Student: This site on a PilZ domain-containing protein mixes greasy side chains, strand backbone able to hydrogen-bond, and charged loops. How does a 74-residue minibinder satisfy all three?

The target is: MDIQFFDNSFELPKAREDVRFKQIGLFVYEDLRRVAVGLELTPFLERPCIDITVQNSDGVIAGSMVIIETLSPNITLTMHLRDKEPTEMYELSAQIYYDHPEKKERENFHRDVVRFAVVEQSEQIFQLSDE

The starting binder is: MTVEYNGKEYELDADVKPKDGEPIIASSLDPDNPDPGKYLAAAIQFDANGNVIKVKAKIIDSPSDVDKEELRLN

Predicted complex (target, then binder):
């Protein structure tokens, strides 16, 4: 927690190019096939889309989810790992994106990637923004 | 969580409770899903208790193929 002359409740909403993940938290359940995911974003002027992909160590997509135009900077979900041949290390990629205002195409902005071990009931927290 | 589309049940890769009307794209590598190698893009409306009350969905080739207007609830 940083202490500024203004705190996070006074933080100005970010333009689309400046939205960041502040924190990504992961909790691996006892079955080794479910991962609770918590995402904390900076405040935003426009509701971002979040493209979430989890890959195993063999590069196989184990799961994906796209969240369209979130209202809240705090997102929670439980990812189910669907890869047929599990590995011990996985990679979660979270891509912030928006629609391009003119081209009718997706415009990718900041992306964060975290690696995590699939170990029973493990919690892994990644502090990302304020770098 | 499970979404019914065209009389088939699809298991999403994540359990999530987005705000009403927000589309969710699920990829599926589960061999029991009816369309292997495809993704179900679904907009799901929840009630206050977290029950699904409305779904609009489409099968797509890639998570990036979501068309928000096509999936708009209402």
């Amino acid at each position: 927690m940083d202490i500024q002359f203004f705190d996070n409740s006074f933080e100005l909403p970010k333009a689309r190019e400046d939205v960041r993940f502040k924190q990504i938290g992961l909790f691996v359940y006892e079955d080794l096939r479910r991962v609770a995911v918590g995402l904390e974003l900076t405040p935003f002027l426009e509701r971002p889309c979040i493209d979430i992909t989890v890959q195993n160590s063999d590069g196989v997509i184990a799961g994906s989810m796209v969240i369209i135009e979130t209202l809240s900077p705090n997102i929670t979900l439980t990812m189910h790992l669907r890869d047929k041949e599990p590995t011990e290390m996985y990679e979660l990629s979270a891509q912030i994106y928006y629609d391009h205002p003119e081209k009718k195409e997706r415009e990718n902005f900041h992306r964060d990637v975290v690696r995590f071990a699939v170990v029973e009931q493990s919690e892994q927290i990644f502090q990302l923004s304020d770098e | 969580m499970t979404v019914e589309y065209n009389g088939k049940e699809y298991e999403l890769d994540a359990d999530v409770k987005p705000k009403d009307g927000e589309p969710i794209i699920a990829s599926s590598l589960d061999p029991d899903n009816p369309d292997p190698g495809k993704y179900l893009a679904a907009a799901i409306q929840f009630d206050a208790n977290g029950n699904v009350i409305k779904v609009k969905a489409k099968i797509i080739d890639s998570p990036s193929d979501v068309d928000k207007e096509e999936l708009r609830l209402n």

Tutor: Every structure and binding effect here is predicted, and none is measured. At the start, the binder's loop residues Asp13 and Asp15 pair backbones with the target's His80 and Thr78, while its Ala14 and Val16 cover target Met65, Leu77 and Met79. Binder Glu11 and Asp13 form salt bridges with target Arg82, and binder Lys68 with target Glu69 and Asp99. All swaps are in the binder, and each variant is built on and compared with the incumbent, the best design so far.

Student: Are A14L, I24M and K68E tolerated without loss of affinity?

Tutor: No, predicted affinity falls sharply, and no reliable pose emerges. K68E puts a negative charge where lysine pairs with target Glu69 and Asp99, so repulsion is plausible, but the other swaps may share the blame.

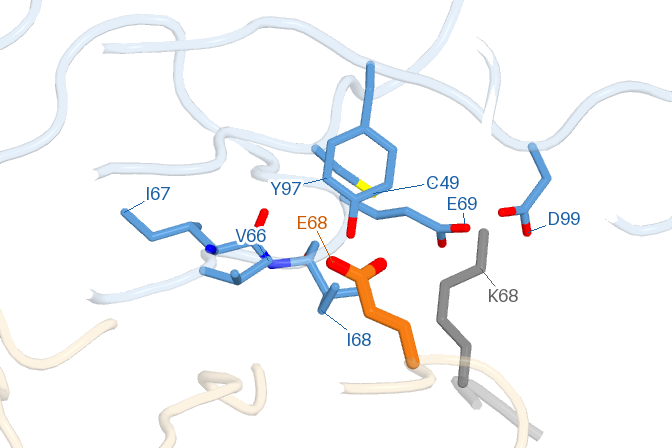
K68E, overlaid on the earlier pose near target Glu69 and Asp99, with the old side chain gray, the new one orange and target residues blue. Each close-up shows one of several predicted models, with close polar atoms joined by dashes; only those that persist from model to model count as bonds in the text.

Student: After D13V, does the binder attach better?

Tutor: No, it is predicted to attach far less well. Aspartate bonds to the target's Ser64 backbone and Arg82, whereas the valine variant cannot be placed with confidence. A branched, nonpolar side chain may fit this loop position poorly.

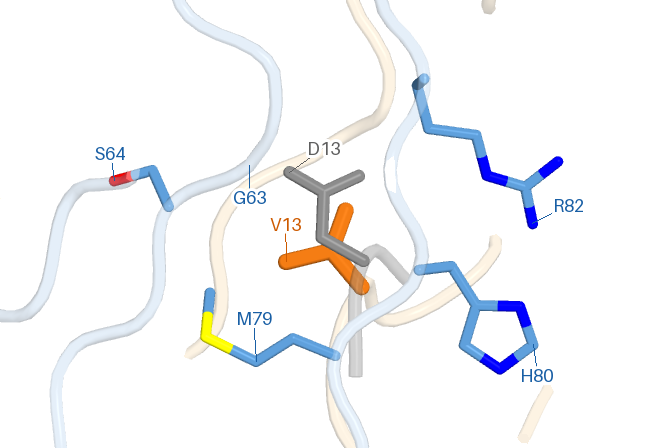
D13V beside target Ser64, His80 and Arg82.

Student: Do D13N, A14S and I25K hurt binding?

Tutor: Yes, they hurt predicted binding badly, leaving the pose uncertain. Asparagine lacks the charge that attracts target Arg82, serine brings a hydroxyl to a spot facing methionines, and lysine adds charge near target Met65 and Val66. Any of these could matter.

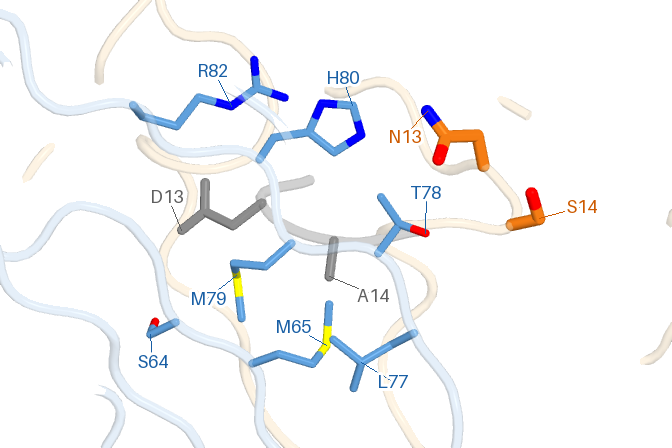
D13N and A14S, overlaid on the earlier pose near target Met65, Met79 and Arg82.

Student: Do D13K, D30E and P31D favour binding or disfavour it?

Tutor: They strongly disfavour it in the prediction. Lysine at binder position 13 might repel target Arg82, while positions 30 and 31 start with little or no contact. Without a dependable pose, that remains an inference.

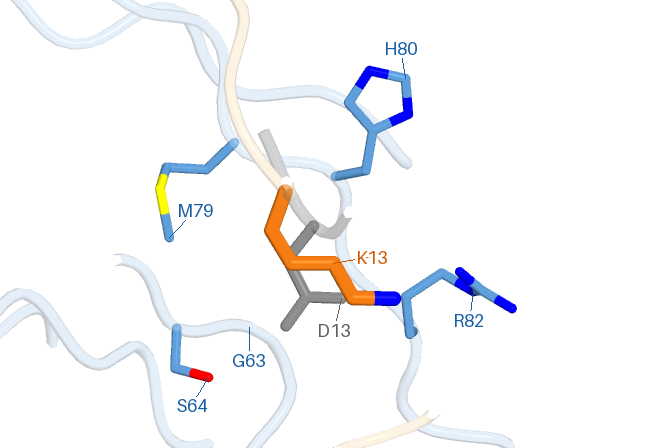
D13K beside target Gly63, His80 and Arg82.

Student: Does the variant with D13A, L29A and D30W outperform the incumbent?

Tutor: No, it is predicted to underperform, though less severely than the earlier variants. Alanine cannot keep the salt bridge to target Arg82, and tryptophan adds bulk nearby, but there is no trustworthy pose to show what matters.

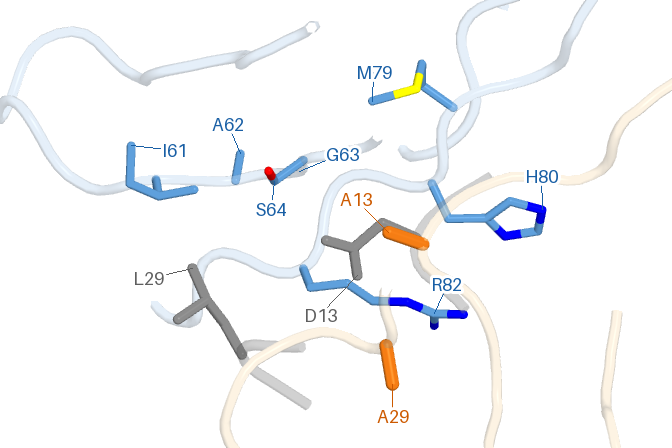
D13A and L29A with target Ile61, Ser64 and Arg82.

Student: Is A14R harmful or helpful?

Tutor: Very harmful, the prediction suggests, and the pose is unresolved. The binder's small Ala14 rests against target Met65 and Met79, a greasy patch that probably accommodates a long, charged side chain poorly.

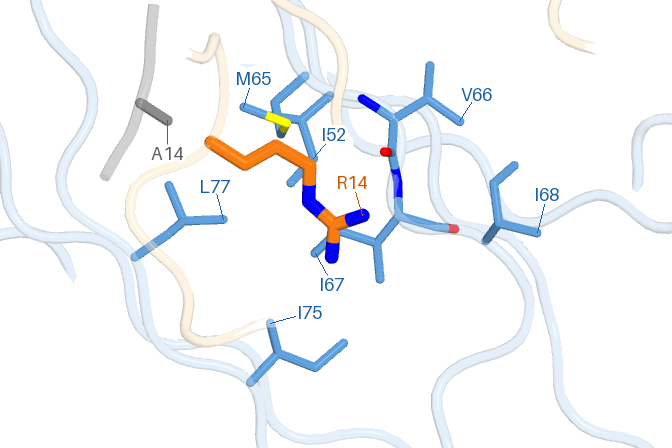
A14R, overlaid on the earlier pose near target Met65, Ile67 and Leu77.

Student: Are E11D, D13G and S27V tolerated?

Tutor: Yes, and predicted affinity even improves, making this the incumbent. Binder Asp11 keeps the bridge to target Arg82, while Gly13 retains only the backbone bond to target His80. The pose shifts: binder Val27 and Ile25 pair backbones with target Val66 and Ile68 respectively, both lean on that isoleucine, and binder Glu22 meets target Leu71. This strand pairing may outweigh the lost contacts, including those to target Ser64, though no single swap can take the credit.

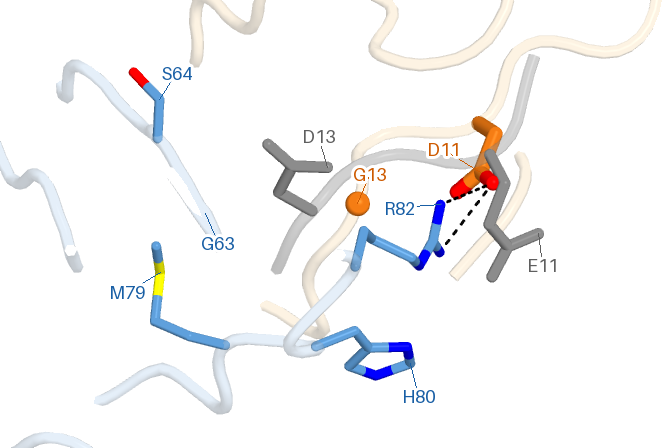
D13G and E11D near target His80 and Arg82.

Student: With L12V, I24V and A26G, does the binder attach better?

Tutor: No, it is expected to attach much less well, with no clear pose. The original residues hardly touch the target, so contacts do not explain this. Glycine might loosen the binder strand between Ile25 and Val27.

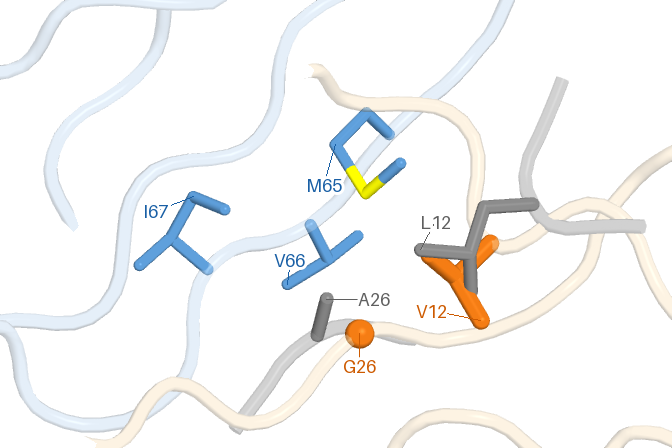
A26G and L12V, overlaid on the earlier pose near target Met65, Val66 and Ile67.

Student: Do A14R, E22W and K68R hurt binding?

Tutor: Yes, modelled binding suffers greatly. Binder residue 14 moves from target Met79 to Met65, and Trp22 only grazes target Leu71. Binder Ile24 takes over Ile25's pairing with target Ile68, suggesting a slipped strand, and binder Asp15 loses target His80. A bridge from the new arginine at 68 to target Asp99 apparently cannot compensate.

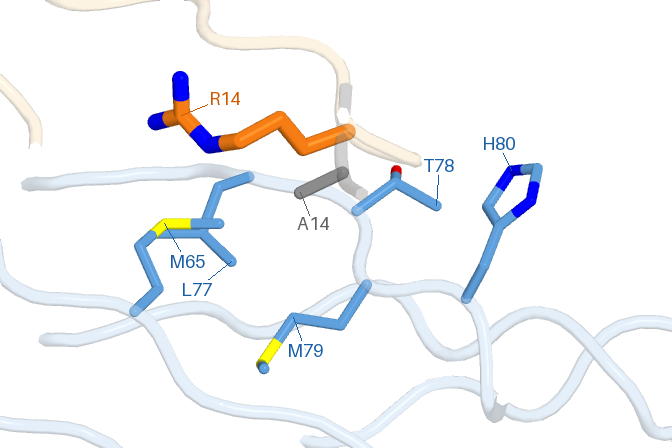
A14R among target Met65, Leu77 and Met79.

Student: Does D15L favour binding or disfavour it?

Tutor: It heavily disfavours predicted binding. Leucine keeps the backbone bond to target Thr78 but cannot reproduce aspartate's hydrogen bond to target His80. As the only swap, it points to a real need for that polar partner.

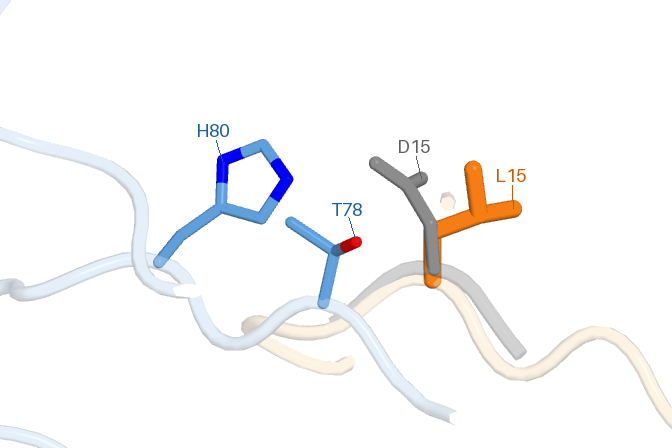
D15L beside target Thr78 and His80.

Student: Does the K8V variant outperform the incumbent?

Tutor: Yes, it is predicted to, and Val8 is carried forward. Neither lysine nor valine at this strand position touches the target steadily. Elsewhere, binder Asp65 gains a bridge to target Lys104 and binder Val66 leaves target Ile68. Valine's liking for strands may steady the fold, but the contacts offer no direct explanation.

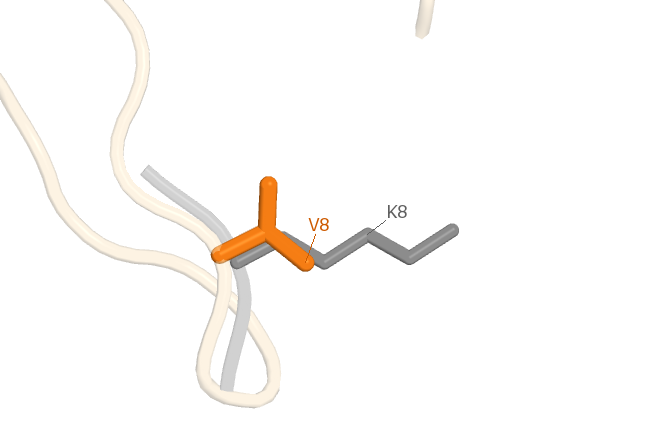
K8V, with no target residue close enough to draw.

Student: Are G13D, A14V and E22P harmful or helpful?

Tutor: Very harmful, by the prediction. Binder Asp13 regains target Arg82, but Val14 trades target Met79 for Met65 and Leu77, and Pro22 loses target Leu71. The pose shifts and binder Ile25 parts from target Ile68, so the restored salt bridge seems insufficient to cover the losses.

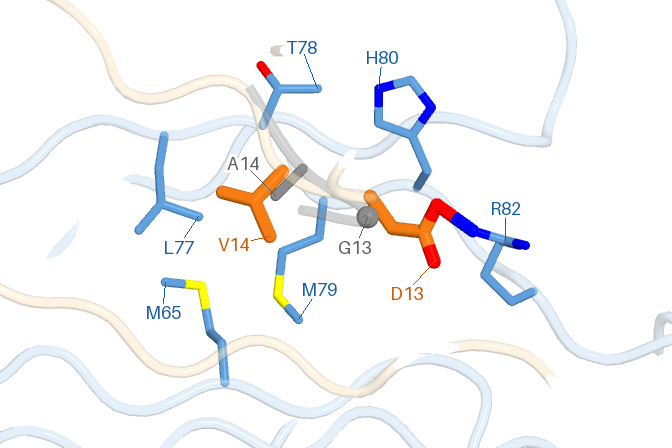
A14V and G13D with target Met65, Met79 and Arg82.

Student: Are A14L, V16F and Y39R tolerated?

Tutor: No, much of the predicted affinity is lost. Binder Leu14 leaves target Met79, and both it and Phe16 press on target Met65, which binder Ala26 and Ser28 lose as the pose shifts. Binder Arg39 makes no lasting contact. The bulkier loop may be crowding out the strand.

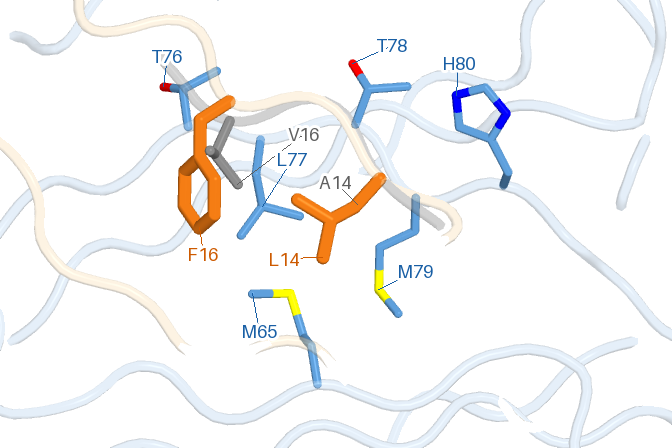
A14L and V16F near target Met65, Leu77 and Met79.

Student: After K17L, E22D and K68R, does the binder attach better?

Tutor: No, it is predicted to attach less well. Binder positions 22 and 68 keep their partners, and Leu17 gains a backbone bond to target Thr76. However, binder Val16 loses target Leu77 and binder Asp65 loses target Lys104, which may account for the decline.

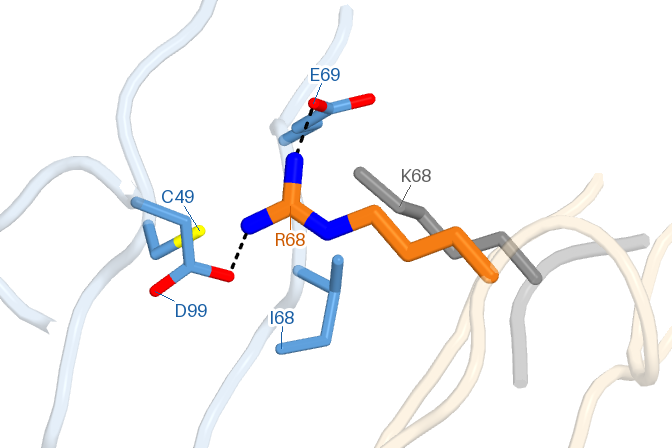
K68R beside target Ile68, Glu69 and Asp99.

Student: Do L29A, D35H and Y39W hurt binding?

Tutor: No, they help predicted binding, and all three enter the incumbent. Binder Trp39 reaches from its strand to target Ser64, where tyrosine has no steady contact; binder Ala29 only brushes that serine, and His35 stays clear. Binder Ile24 and Val66 gain packing against target Ile67 and Ile68, and binder Asp30 bridges to target Arg82. A smaller residue 29 may make room for the larger ring, though the effects are not separated.

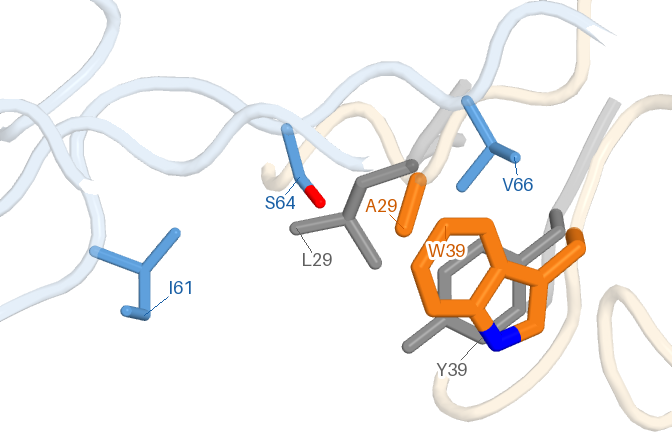
L29A and Y39W with target Ile61, Ser64 and Val66.

Student: Do V16P, D20N and A29L favour binding or disfavour it?

Tutor: Neither, it seems: predicted binding is about level, so the incumbent stays. Binder Pro16 only skims target Leu77, Asn20 and Leu29 add little contact, and Ile24 and Trp39 lose their packing. In possible compensation, binder Leu12 and Ala14 reach target Met65, and binder Lys17 pairs with target Thr76.

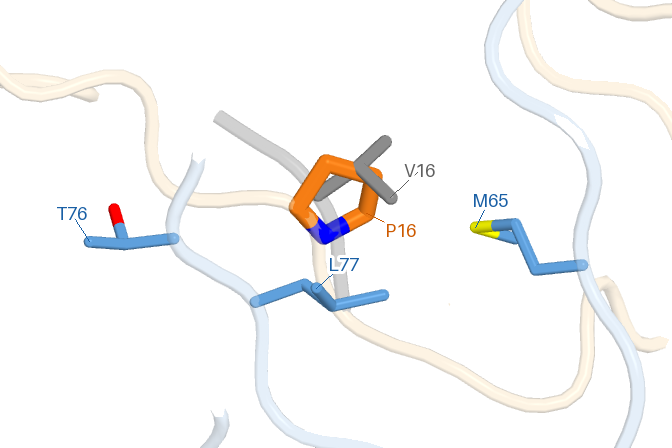
V16P near target Met65, Thr76 and Leu77.

Student: Which design is best overall?

Tutor: The one carrying K8V, E11D, D13G, S27V, L29A, D35H and Y39W. It is predicted to bind far better than the start, with a confidently modelled interface.

Its sequence is: MTVEYNGVEYDLGADVKPKDGEPIIAVSADPDNPHPGKWLAAAIQFDANGNVIKVKAKIIDSPSDVDKEELRLN

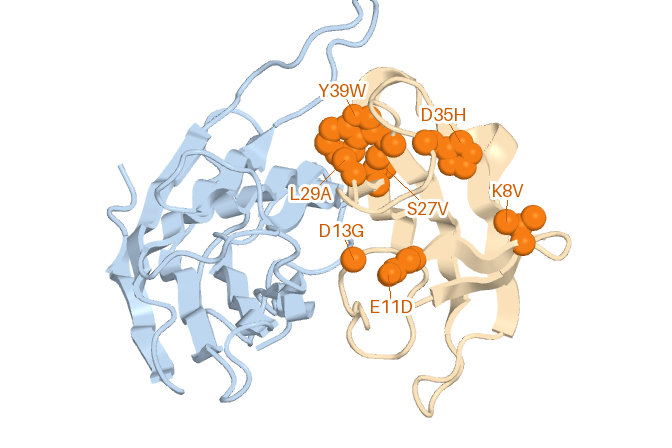
The final complex, with the target pale blue, the binder pale orange and side chains that differ from the start as orange spheres.

Student: What does this target want from a binder?

Tutor: The predictions favour backbone pairing along two stretches: binder Gly13 and Asp15 with target His80 and Thr78, and binder Ile25 and Val27 with target Ile68 and Val66. Around these, they favour modest nonpolar side chains, with binder Ala14 on target Met79, Val16 on Leu77, and binder residues 24 to 27 over target Met65, Ile67 and Ile68. Binder position 15 appears to need a hydrogen-bonding partner for target His80.

At the edges, the best design offers Asp11 and Asp30 to target Arg82, Lys68 to target Glu69, and Trp39 to target Ser64, though none is tested alone. Away from the interface, valine is favoured at binder position 8.

The predictions argue against valine at binder position 13, arginine at 14 and leucine at 15. More tentatively, from combined swaps, they discourage other replacements of Ala14, glycine at 26, an acid at 68, and added bulk that displaces the paired strand.